# Side-chain changes in a minibinder against hydroxyacylglutathione hydrolase

The target was hydroxyacylglutathione hydrolase from Alphaproteobacteria.

Target sequence: MQKLRKNLFSLDYSKVENISFLVKKVIAPNPSPFTLHGTGTFIIGKEQVCVIDPGPLIESHVDNIIKAVDRNIISHILITHTHADHSPAANILKKKTGAKTYAFDSYPKGIKGSNFEEAHDKDFIPDVKLRDNEIIKGKGWTIKAIHTPGHTSNHLCFSLEEEKILFTGDHVMGWATTVVVPPDGNMDDYISSLKKLLKNNFKLYFPTHGSPIKNPEKYVRGLIAHRKMREVQILDELKKNSLSINQMIPKFYSTTDKRLWPAASMSLLATLISLEKKRKIVSEKNHLKDNEKTWKYNTLY

Starting minibinder: MSDYFDDDEDEAEFFTEIMRRSKNSPYLRPKNLALMMAFLFSLSRKEFKEELKKIEKMSDEEREKFFKEFAKLMVQFFKIFEW

In silico complex, binder last:
């Protein structure tokens, strides 16, 4: 019941957690409400290892990663996405080890940030750009990159084929639902990526933050069902009246602190954009702000 | 969806303890706390500067109260994305 809280306050960031035969975990000392205990860096392999999400630019964490590998070789540094709690230590680790860096891409350029855009590591440029279904092999391990846009456009999950484990970054988290807001976040992509993950029978998901997800198929199906229920709720209201976001917020978020209504508006906008692309609703074509535009049910279908 | 926490009070207490334990963290220095507030509340540049000044002047007791209030807001924030 309260076991997580006790474990948090006894956490020794210098300790290496042995997860499985091939997998070790070292947690960075960057705890917060967004990172829980801190960034979980995964080390995969025996004599030759890859490192997934080396974390924030914290030198003691880089030292702990290297210490956890002992006399063995770090050959690959894999990045799930370019937020500031995942990639910034990559360049230092590369310099110290000679390992190459792998990611889908650098941070998304040319996209105007939203108020809810988490900070990207603008200094990270991968040595190798990975694409969907690309295989990376080392001694005794096989990793497949799976492009899972939604939270960010450049997000990758990594599967460890030998153990049927998926490293999910921030795409699937066990303790909170992923933040998906425009313009870099995309709800259609998020849902499509969840469905893509269901095509495989992974035994375990390891989010970068927090505890593993032990029944990932059931959990992911629940996430998809929840998003569908929200779409139905929105459509039901728009069948009654045409509404702006400002008019919808009090209907759906009346018990939420009003200071958080801008965040709620962005979450709602992500769903409205998706419904409009599906031609289920239409928006008023004018110069009004997104929260002031009127949305209406598309009676043609 | 998640049964990670028993209820909202449990989750708020967990976030409070994280922030209490991580006060020396670069992520929870006064500037970074003000940036998190600016993120959550869509603060203007002027409002951000005002919040930063308040956080920098906090006593230990005021900071403890701030962590508890902020933790409750974080619980609600994540619920926005659950529905």
């Amino acid at each position: 019941m309260q076991k997580l809280r006790k474990n948090l306050f006894s956490l020794d960031y210098s300790k290496v957690e042995n997860i499985s035969f091939l997998v070790k975990k070292v947690i960075a000392p960057n705890p917060s409400p967004f990172t829980l205990h801190g960034t979980g860096t995964f080390i995969i392999g025996k004599e030759q290892v890859c490192v997934i999400d080396p974390g924030p630019l914290i030198e003691s964490h880089v030292d702990n990663i290297i210490k956890a590998v002992d006399r063995n070789i770090i050959s690959h540094i894999l990045i799930t996405h370019t937020h500031a709690d995942h990639s910034p230590a990559a360049n230092i680790l590369k310099k110290k080890t000679g390992a190459k860096t792998y990611a889908f891409d650098s941070y998304p350029k040319g996209i105007k940030g939203s108020n809810f855009e988490e900070a990207h590591d603008k200094d990270f440029i991968p040595d190798v750009k990975l694409r969907d279904n690309e295989i990376i092999k080392g001694k005794g391990w096989t990793i497949k990159a799976i492009h899972t846009p939604g939270h960010t456009s450049n997000h990758l999950c990594f599967s460890l084929e030998e153990e049927k484990i998926l490293f999910t970054g921030d795409h699937v988290m066990g303790w909170a639902t992923t933040v998906v807001v425009p313009p870099d976040g995309n709800m259609d992509d998020y849902i499509s990526s969840l469905k893509k993950l269901l095509k495989n029978n992974f035994k375990l998901y390891f989010p970068t933050h927090g505890s593993p997800i032990k029944n990932p198929e059931k959990y992911v199906r629940g996430l998809i069902a929840h998003r569908k229920m929200r779409e139905v709720q929105i459509l039901d209201e728009l069948k009654k009246n045409s509404l702006s976001i400002n008019q919808m917020i009090p209907k759906f978020y009346s018990t939420t602190d009003k200071r958080l209504w801008p965040a709620a508006s962005m979450s709602l906008l992500a769903t409205l954009i998706s419904l409009e692309k599906k031609r289920k609703i239409v928006s008023e074509k004018n110069h009004l702000k997104d929260n002031e535009k009127t949305w209406k049910y598309n009676t043609l279908y | 969806m998640s049964d990670y926490f028993d209820d909202d009070e449990d989750e708020a207490e967990f976030f409070t303890e994280i922030m209490r334990r991580s006060k020396n963290s670069p992520y929870l220095r006064p500037k970074n706390l003000a940036l998190m507030m600016a993120f959550l509340f869509s603060l203007s540049r002027k409002e951000f500067k005002e919040e930063l000044k308040k956080i920098e002047k906090m006593s230990d007791e005021e900071r403890e109260k701030f962590f508890k209030e902020f933790a409750k807001l974080m619980v609600q924030f994540f619920k926005i994305f659950e529905w």

Every structure and binding outcome described here was predicted by computation, and none was measured in an experiment.

## Helix 1 and the C-terminal end of the binder

The first variant, R21E+L28F+Q76L+W83D, underperformed the starting design in silico. At the binder's C-terminus, W83 had rested against target R230, I234, F252 and Y253, whereas aspartate offered only a salt bridge to target R230. In helix 4, Q76L exchanged a hydrogen bond to the backbone of target D257 for packing against target L260. A salt bridge may have been poor compensation for a broad aromatic surface, though the four changes were not separated.

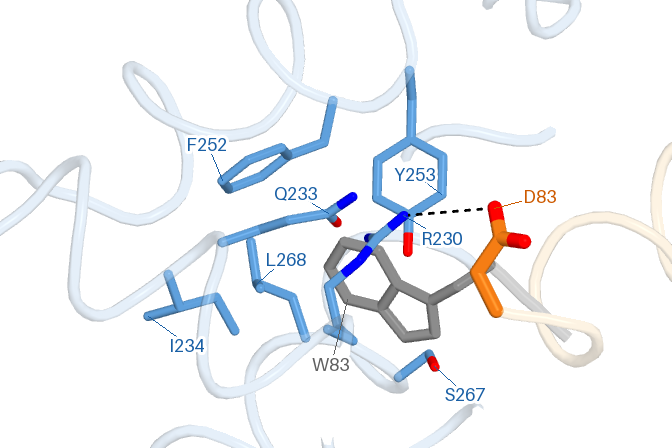
W83D beside target R230, I234, F252 and Y253, with the old side chain in gray, the new one in orange and target residues in blue. These views use one predicted model apiece and draw its polar contacts as dashes; a bond that most other predictions lack is treated as absent in the text.

With I18R+L28R+L73F+F78A, predicted affinity fell steeply. I18 in helix 1 had nestled among target L8, P31, S32 and L36; arginine retained the proline contact and hydrogen-bonded to target Y13 and the backbone of target L8. In helix 4, F78 had covered target P33, F34, W175 and A176, a patch that alanine hardly reached. The new polar bonds probably could not repay the lost hydrophobic packing.

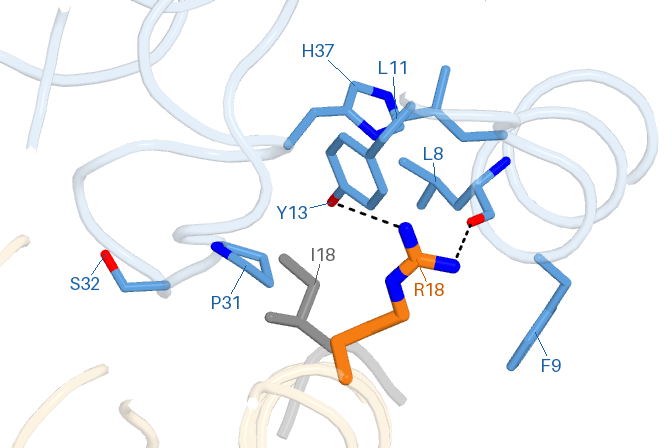
I18R with target L8, Y13, P31 and S32.

## Helices 2 and 4 around target P33, F34 and L260

M19F+L40M ranked higher than the start and became the running best, so both changes were carried forward. Neither position switched partners: F19 in helix 1 still lay against target P33, and M40 in helix 2 against target L260. Aromatic rings stack well on proline, and flexible methionine can adapt to a nonpolar neighbor, so either might have improved the fit. The contacts alone did not explain the gain.

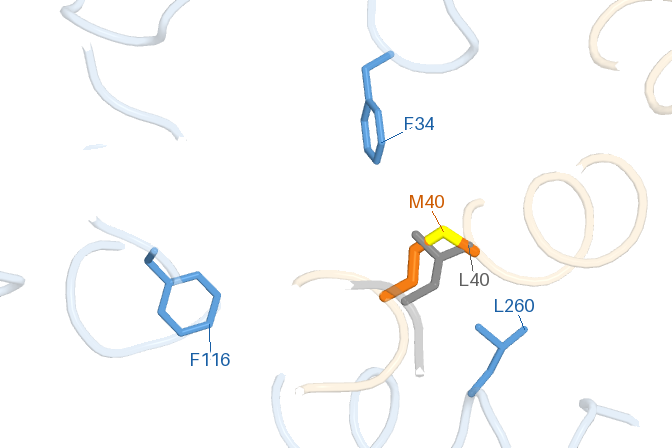
L40M among target F34, F116 and L260.

Y4F+M36H+S42L+F81E was computed to be highly unfavorable, and the binder could no longer be placed reliably on the target. In the running best, F81 of helix 4 had sat against target V179, V181 and S267. Burying a carboxylate beside two valines is costly, which made F81E a plausible cause, although Y4 and M36 had also made target contacts.

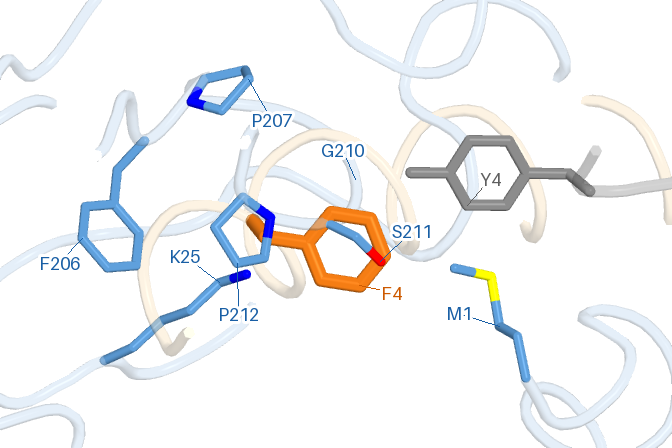
Y4F, overlaid on the earlier design's pose, near target G210, S211 and P212.

Predicted affinity held roughly level with S42G+F78W, and the running best stayed as it was. Loop position 42 only grazed target P262 as either residue. W78 packed against target F34, W175, A176 and V179 and hydrogen-bonded to the backbone of target P33. This patch apparently had room for a larger ring system, without a clear benefit.

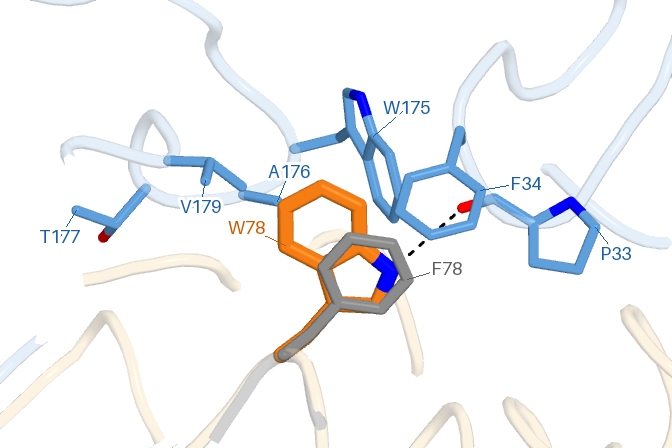
F78W beside target P33, F34, W175, A176 and V179.

R21E+L35P+M36R+F81Y ranked lower than the running best. E21 still met target F9, R36 still met target F34, and Y81 stayed on target V179 and S267 while trading target V181 for T177. These modest differences gave no clear explanation. Proline lacks the amide hydrogen that a helix relies on, so L35P may have strained helix 2.

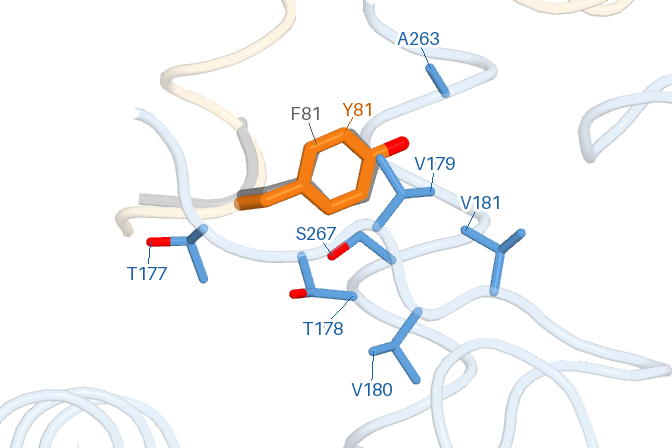
F81Y with target T177, V179, V181 and S267.

The pair R21F+F78Q was expected to give a much weaker binder. In helix 1, F21 lost the contact that arginine had made with target F9 and merely brushed its neighbors. Q78 hydrogen-bonded to the backbone of target P33, as tryptophan had, but neither it nor binder M36 packed on target F34 any longer. Uncovering these two target phenylalanines was a likely cost.

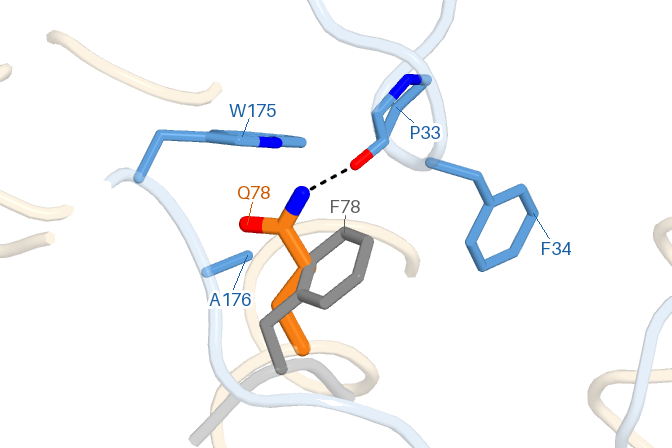
F78Q next to target P33, F34, W175 and A176.

Y27I+M36S+S44T+M74W underperformed by a wide margin in silico. Loop residue I27 kept target S32 but lost target N30, and S36 in helix 2 scarcely reached target F34, which methionine had covered. W74 in helix 4 still met target P33 and F34, while the backbone of T44 gained a hydrogen bond to target N115. Thinner packing at positions 27 and 36, or crowding at 74, could have accounted for the drop.

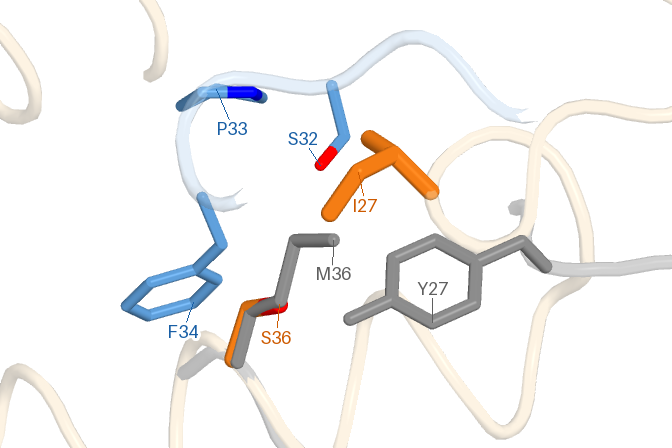
Y27I and M36S near target S32, P33 and F34, with the old binder overlaid on the new pose.

## The binder's terminal loops

Predicted affinity fell with Y4D+E61K. Y4 had lain against target L4, W175 and S211 and hydrogen-bonded to that serine's backbone, whereas D4 found no lasting partner. Binder M1 also came away from target Y219 and L223. Position 61 had no steady target contact before or after, so a loosened N-terminal loop seemed the likelier cause.

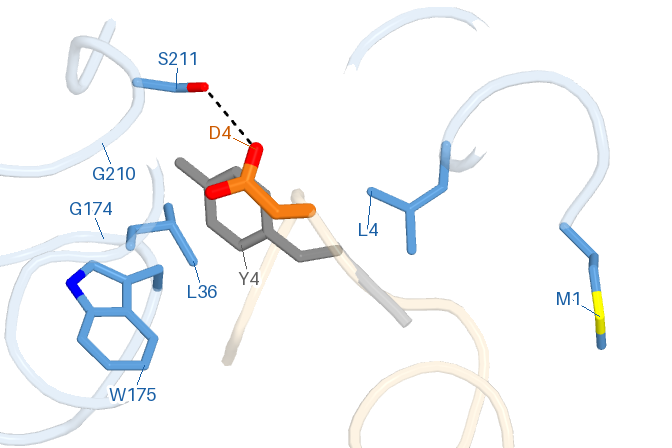
Y4D with target L4, L36, W175 and S211.

Y4D+W83Q was computed to be unfavorable. This time D4 stayed against target L4 and W175, though without tyrosine's bond to target S211. Q83 hydrogen-bonded to target R230 but gave up tryptophan's packing on target R230, Q233, F252 and Y253. Both ends of the binder had lost an aromatic anchor, apparently with too little in return.

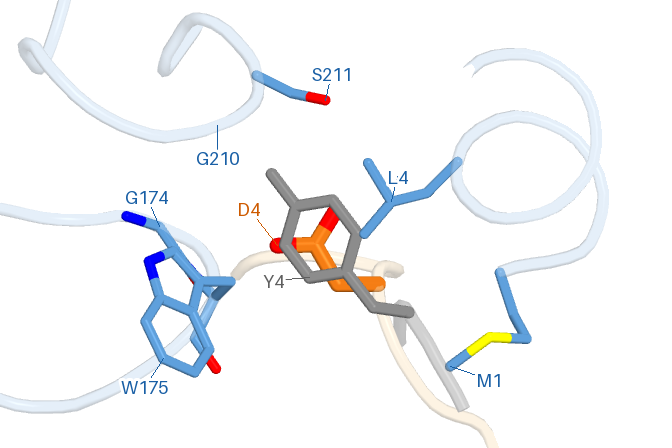
Y4D beside target L4, G174, W175 and S211.

## The target-facing side of helix 4

E13R+I18L+F78Y+I80T ranked far below the running best. E13R removed a salt bridge from helix 1 to target R5, while L18 kept isoleucine's partners. Y78 held on to target P33, F34 and W175, but the smaller, more polar T80 lost target T256, and its backbone hydrogen bond moved from target R230 to Y253. Added polarity on this hydrophobic face may have combined with the charge reversal to cause the decline.

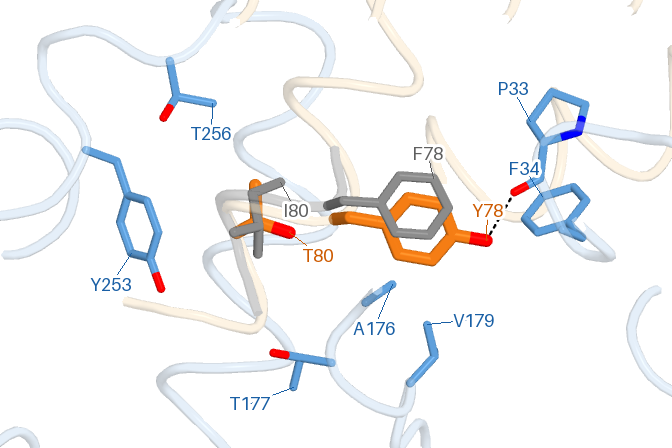
I80T and F78Y among target P33, F34, A176, Y253 and T256.

For S2K+D6Y+E69R+F77Y, predicted affinity fell sharply, and no dependable binding arrangement emerged. E69 had formed a salt bridge with target R259, which an arginine would tend to repel. F77 had fitted among target F34, L260 and A263, nonpolar side chains with little to offer a tyrosine hydroxyl. S2 had hydrogen-bonded to the backbone of target G174 and W175. Disturbing any of these could have contributed.

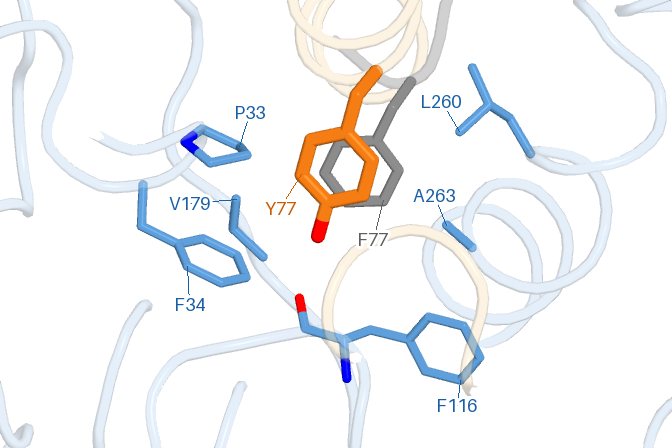
F77Y with target F34, V179, L260 and A263.

R21Q+L28K+E69K+F78L was expected to be a weaker binder. L78 preserved the contacts with target P33, F34 and W175, as a sizable hydrophobic side chain might. However, Q21 only skimmed target F9, K28 left target S32, and K69 lost the salt bridge to target R259. Several small losses may have added up.

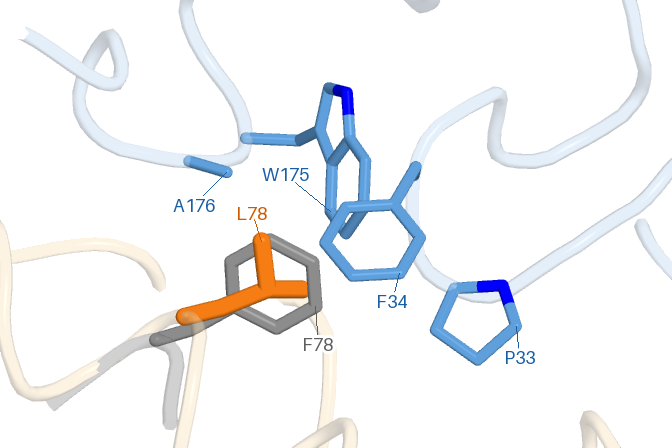
F78L beside target P33, F34, W175 and A176.

## The chain ends and helix 1

Y4D+F5Y+E11R+W83Q outperformed the running best in silico, and all four changes were carried forward. E11 in helix 1 had lacked a steady partner, but R11 hydrogen-bonded to the backbones of target Q2 and W175 and lay along target L4. Binder D6 also gained packing and a hydrogen bond with target L4, while D4, Y5 and Q83 touched the target only lightly.

Since Y4D+W83Q alone had ranked lower on the same background, adding F5Y+E11R made the difference. The contacts pointed to arginine, whose long side chain can pack against leucine while donating hydrogen bonds to backbone carbonyls, but no variant isolated it.

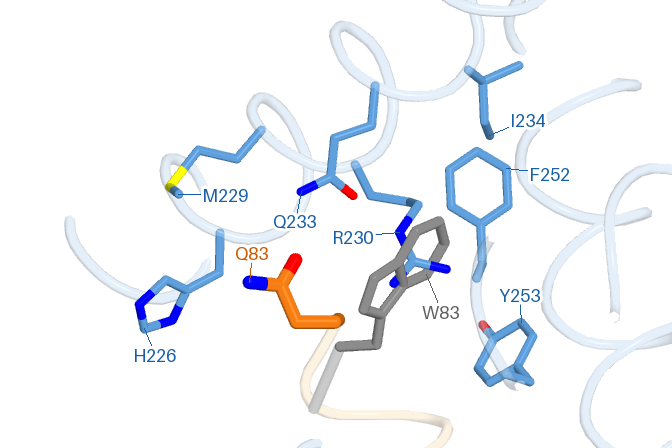
W83Q near target H226, R230, Q233, F252 and Y253.

S2F+F19R ranked far lower than the new running best. Position 2 had no persistent contact as either residue, while R19 abandoned target P33, where phenylalanine had rested. The binder shifted on the target, and its D6 lost target K3 and L4. With methionine and phenylalanine both accommodated at position 19, the proline seemed to prefer a nonpolar partner.

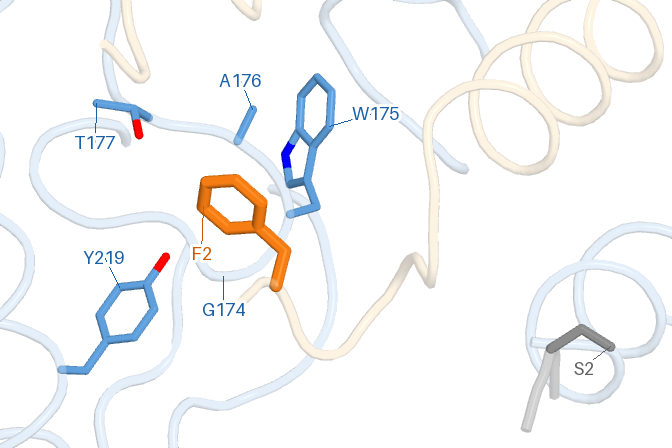
S2F near target G174, W175 and Y219, with the old binder overlaid on the new pose.

## The surfaces around target P31 and L260

S22I+A38I+L73D+E82Q was computed to be strongly unfavorable, leaving the binder's placement uncertain. L73 in helix 4 had packed against target D257, R259 and L260, so aspartate would remove hydrophobic surface and bring two negative charges close together. A38 in helix 2 had sat against target F116, where isoleucine may have been too bulky. S22 and E82 had made only glancing contacts.

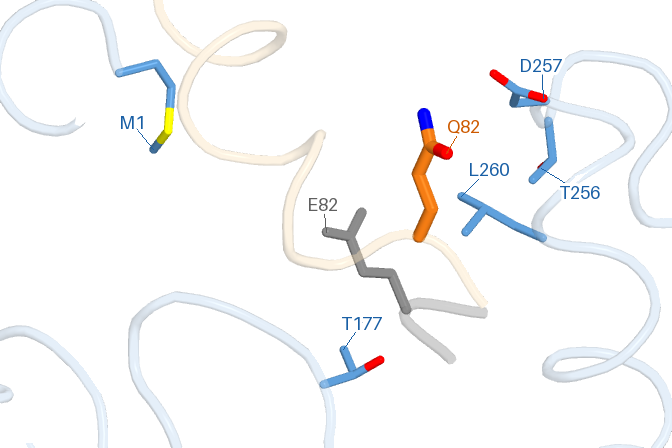
E82Q with target M1, T177, T256, D257 and L260.

Predicted affinity dropped markedly with I18F+F77V. In helix 1, F18 kept target P31 and S32 and traded target F9 for L8 and P33. In helix 4, V77 retained target F34 and L260 but no longer reached target V179 or A263. The binder shifted, losing the hydrogen bonds from its D6 to target L4 and from its R11 to target Q2. Enlarging one interface residue while shrinking another may have upset how the helices sat.

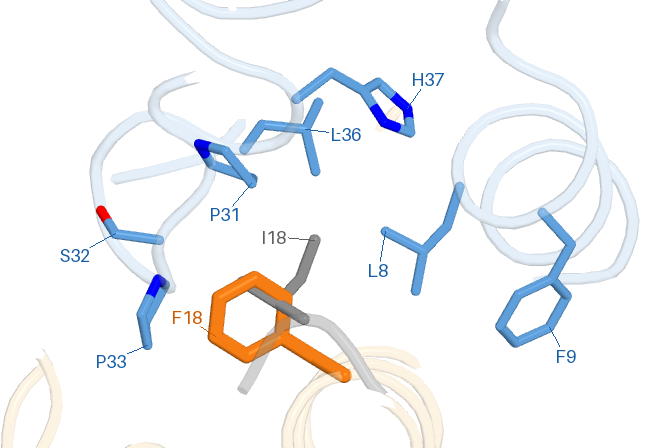
I18F among target L8, F9, P31, S32 and P33.

## The whole interface

The overall best design carried Y4D+F5Y+E11R+M19F+L40M+W83Q and was expected to be a much stronger binder than the start, with a confidently predicted interface.

Final minibinder: MSDDYDDDEDRAEFFTEIFRRSKNSPYLRPKNLALMMAFMFSLSRKEFKEELKKIEKMSDEEREKFFKEFAKLMVQFFKIFEQ

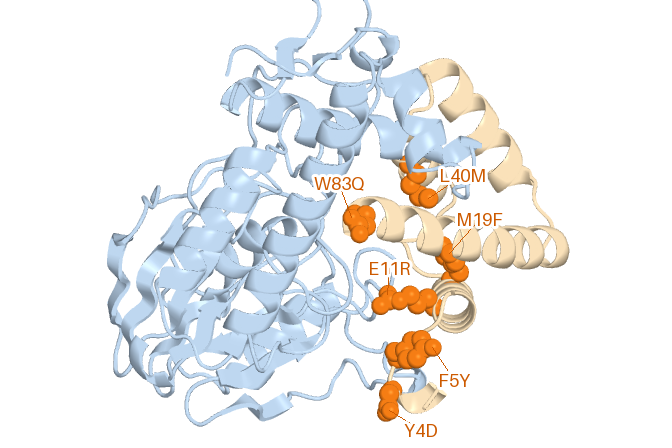
The whole final complex, with the target in pale blue, the binder in pale orange and the side chains that differ from the start as orange spheres.

The predictions favored a broad hydrophobic face on helix 4: L73 against target L260, M74 and F78 over target P33 and F34, F77 spanning target F34 and A263, I80 against target Y253 and A264, and F81 on target V179 and V181. Position 78 also accepted tryptophan. Helix 2 supported this face with nonpolar side chains, placing M36 and F39 on target F34, and M40 and F41 on target L260.

On helix 1, the favored arrangement had isoleucine at 18 beside target P31, a nonpolar residue at 19 on target P33, arginine at 21 across target F9, and arginine at 11 reaching the target backbone. The aromatics at binder positions 4 and 83 appeared dispensable only in the company of F5Y+E11R.

Because changes always came in groups, these preferences remained inferences. Taken together, the predictions argued against charged residues at binder positions 19, 73 and 81, small or polar replacements at 36, 77, 78 and 80, proline within helix 2, and a positive charge at 69 opposite target R259.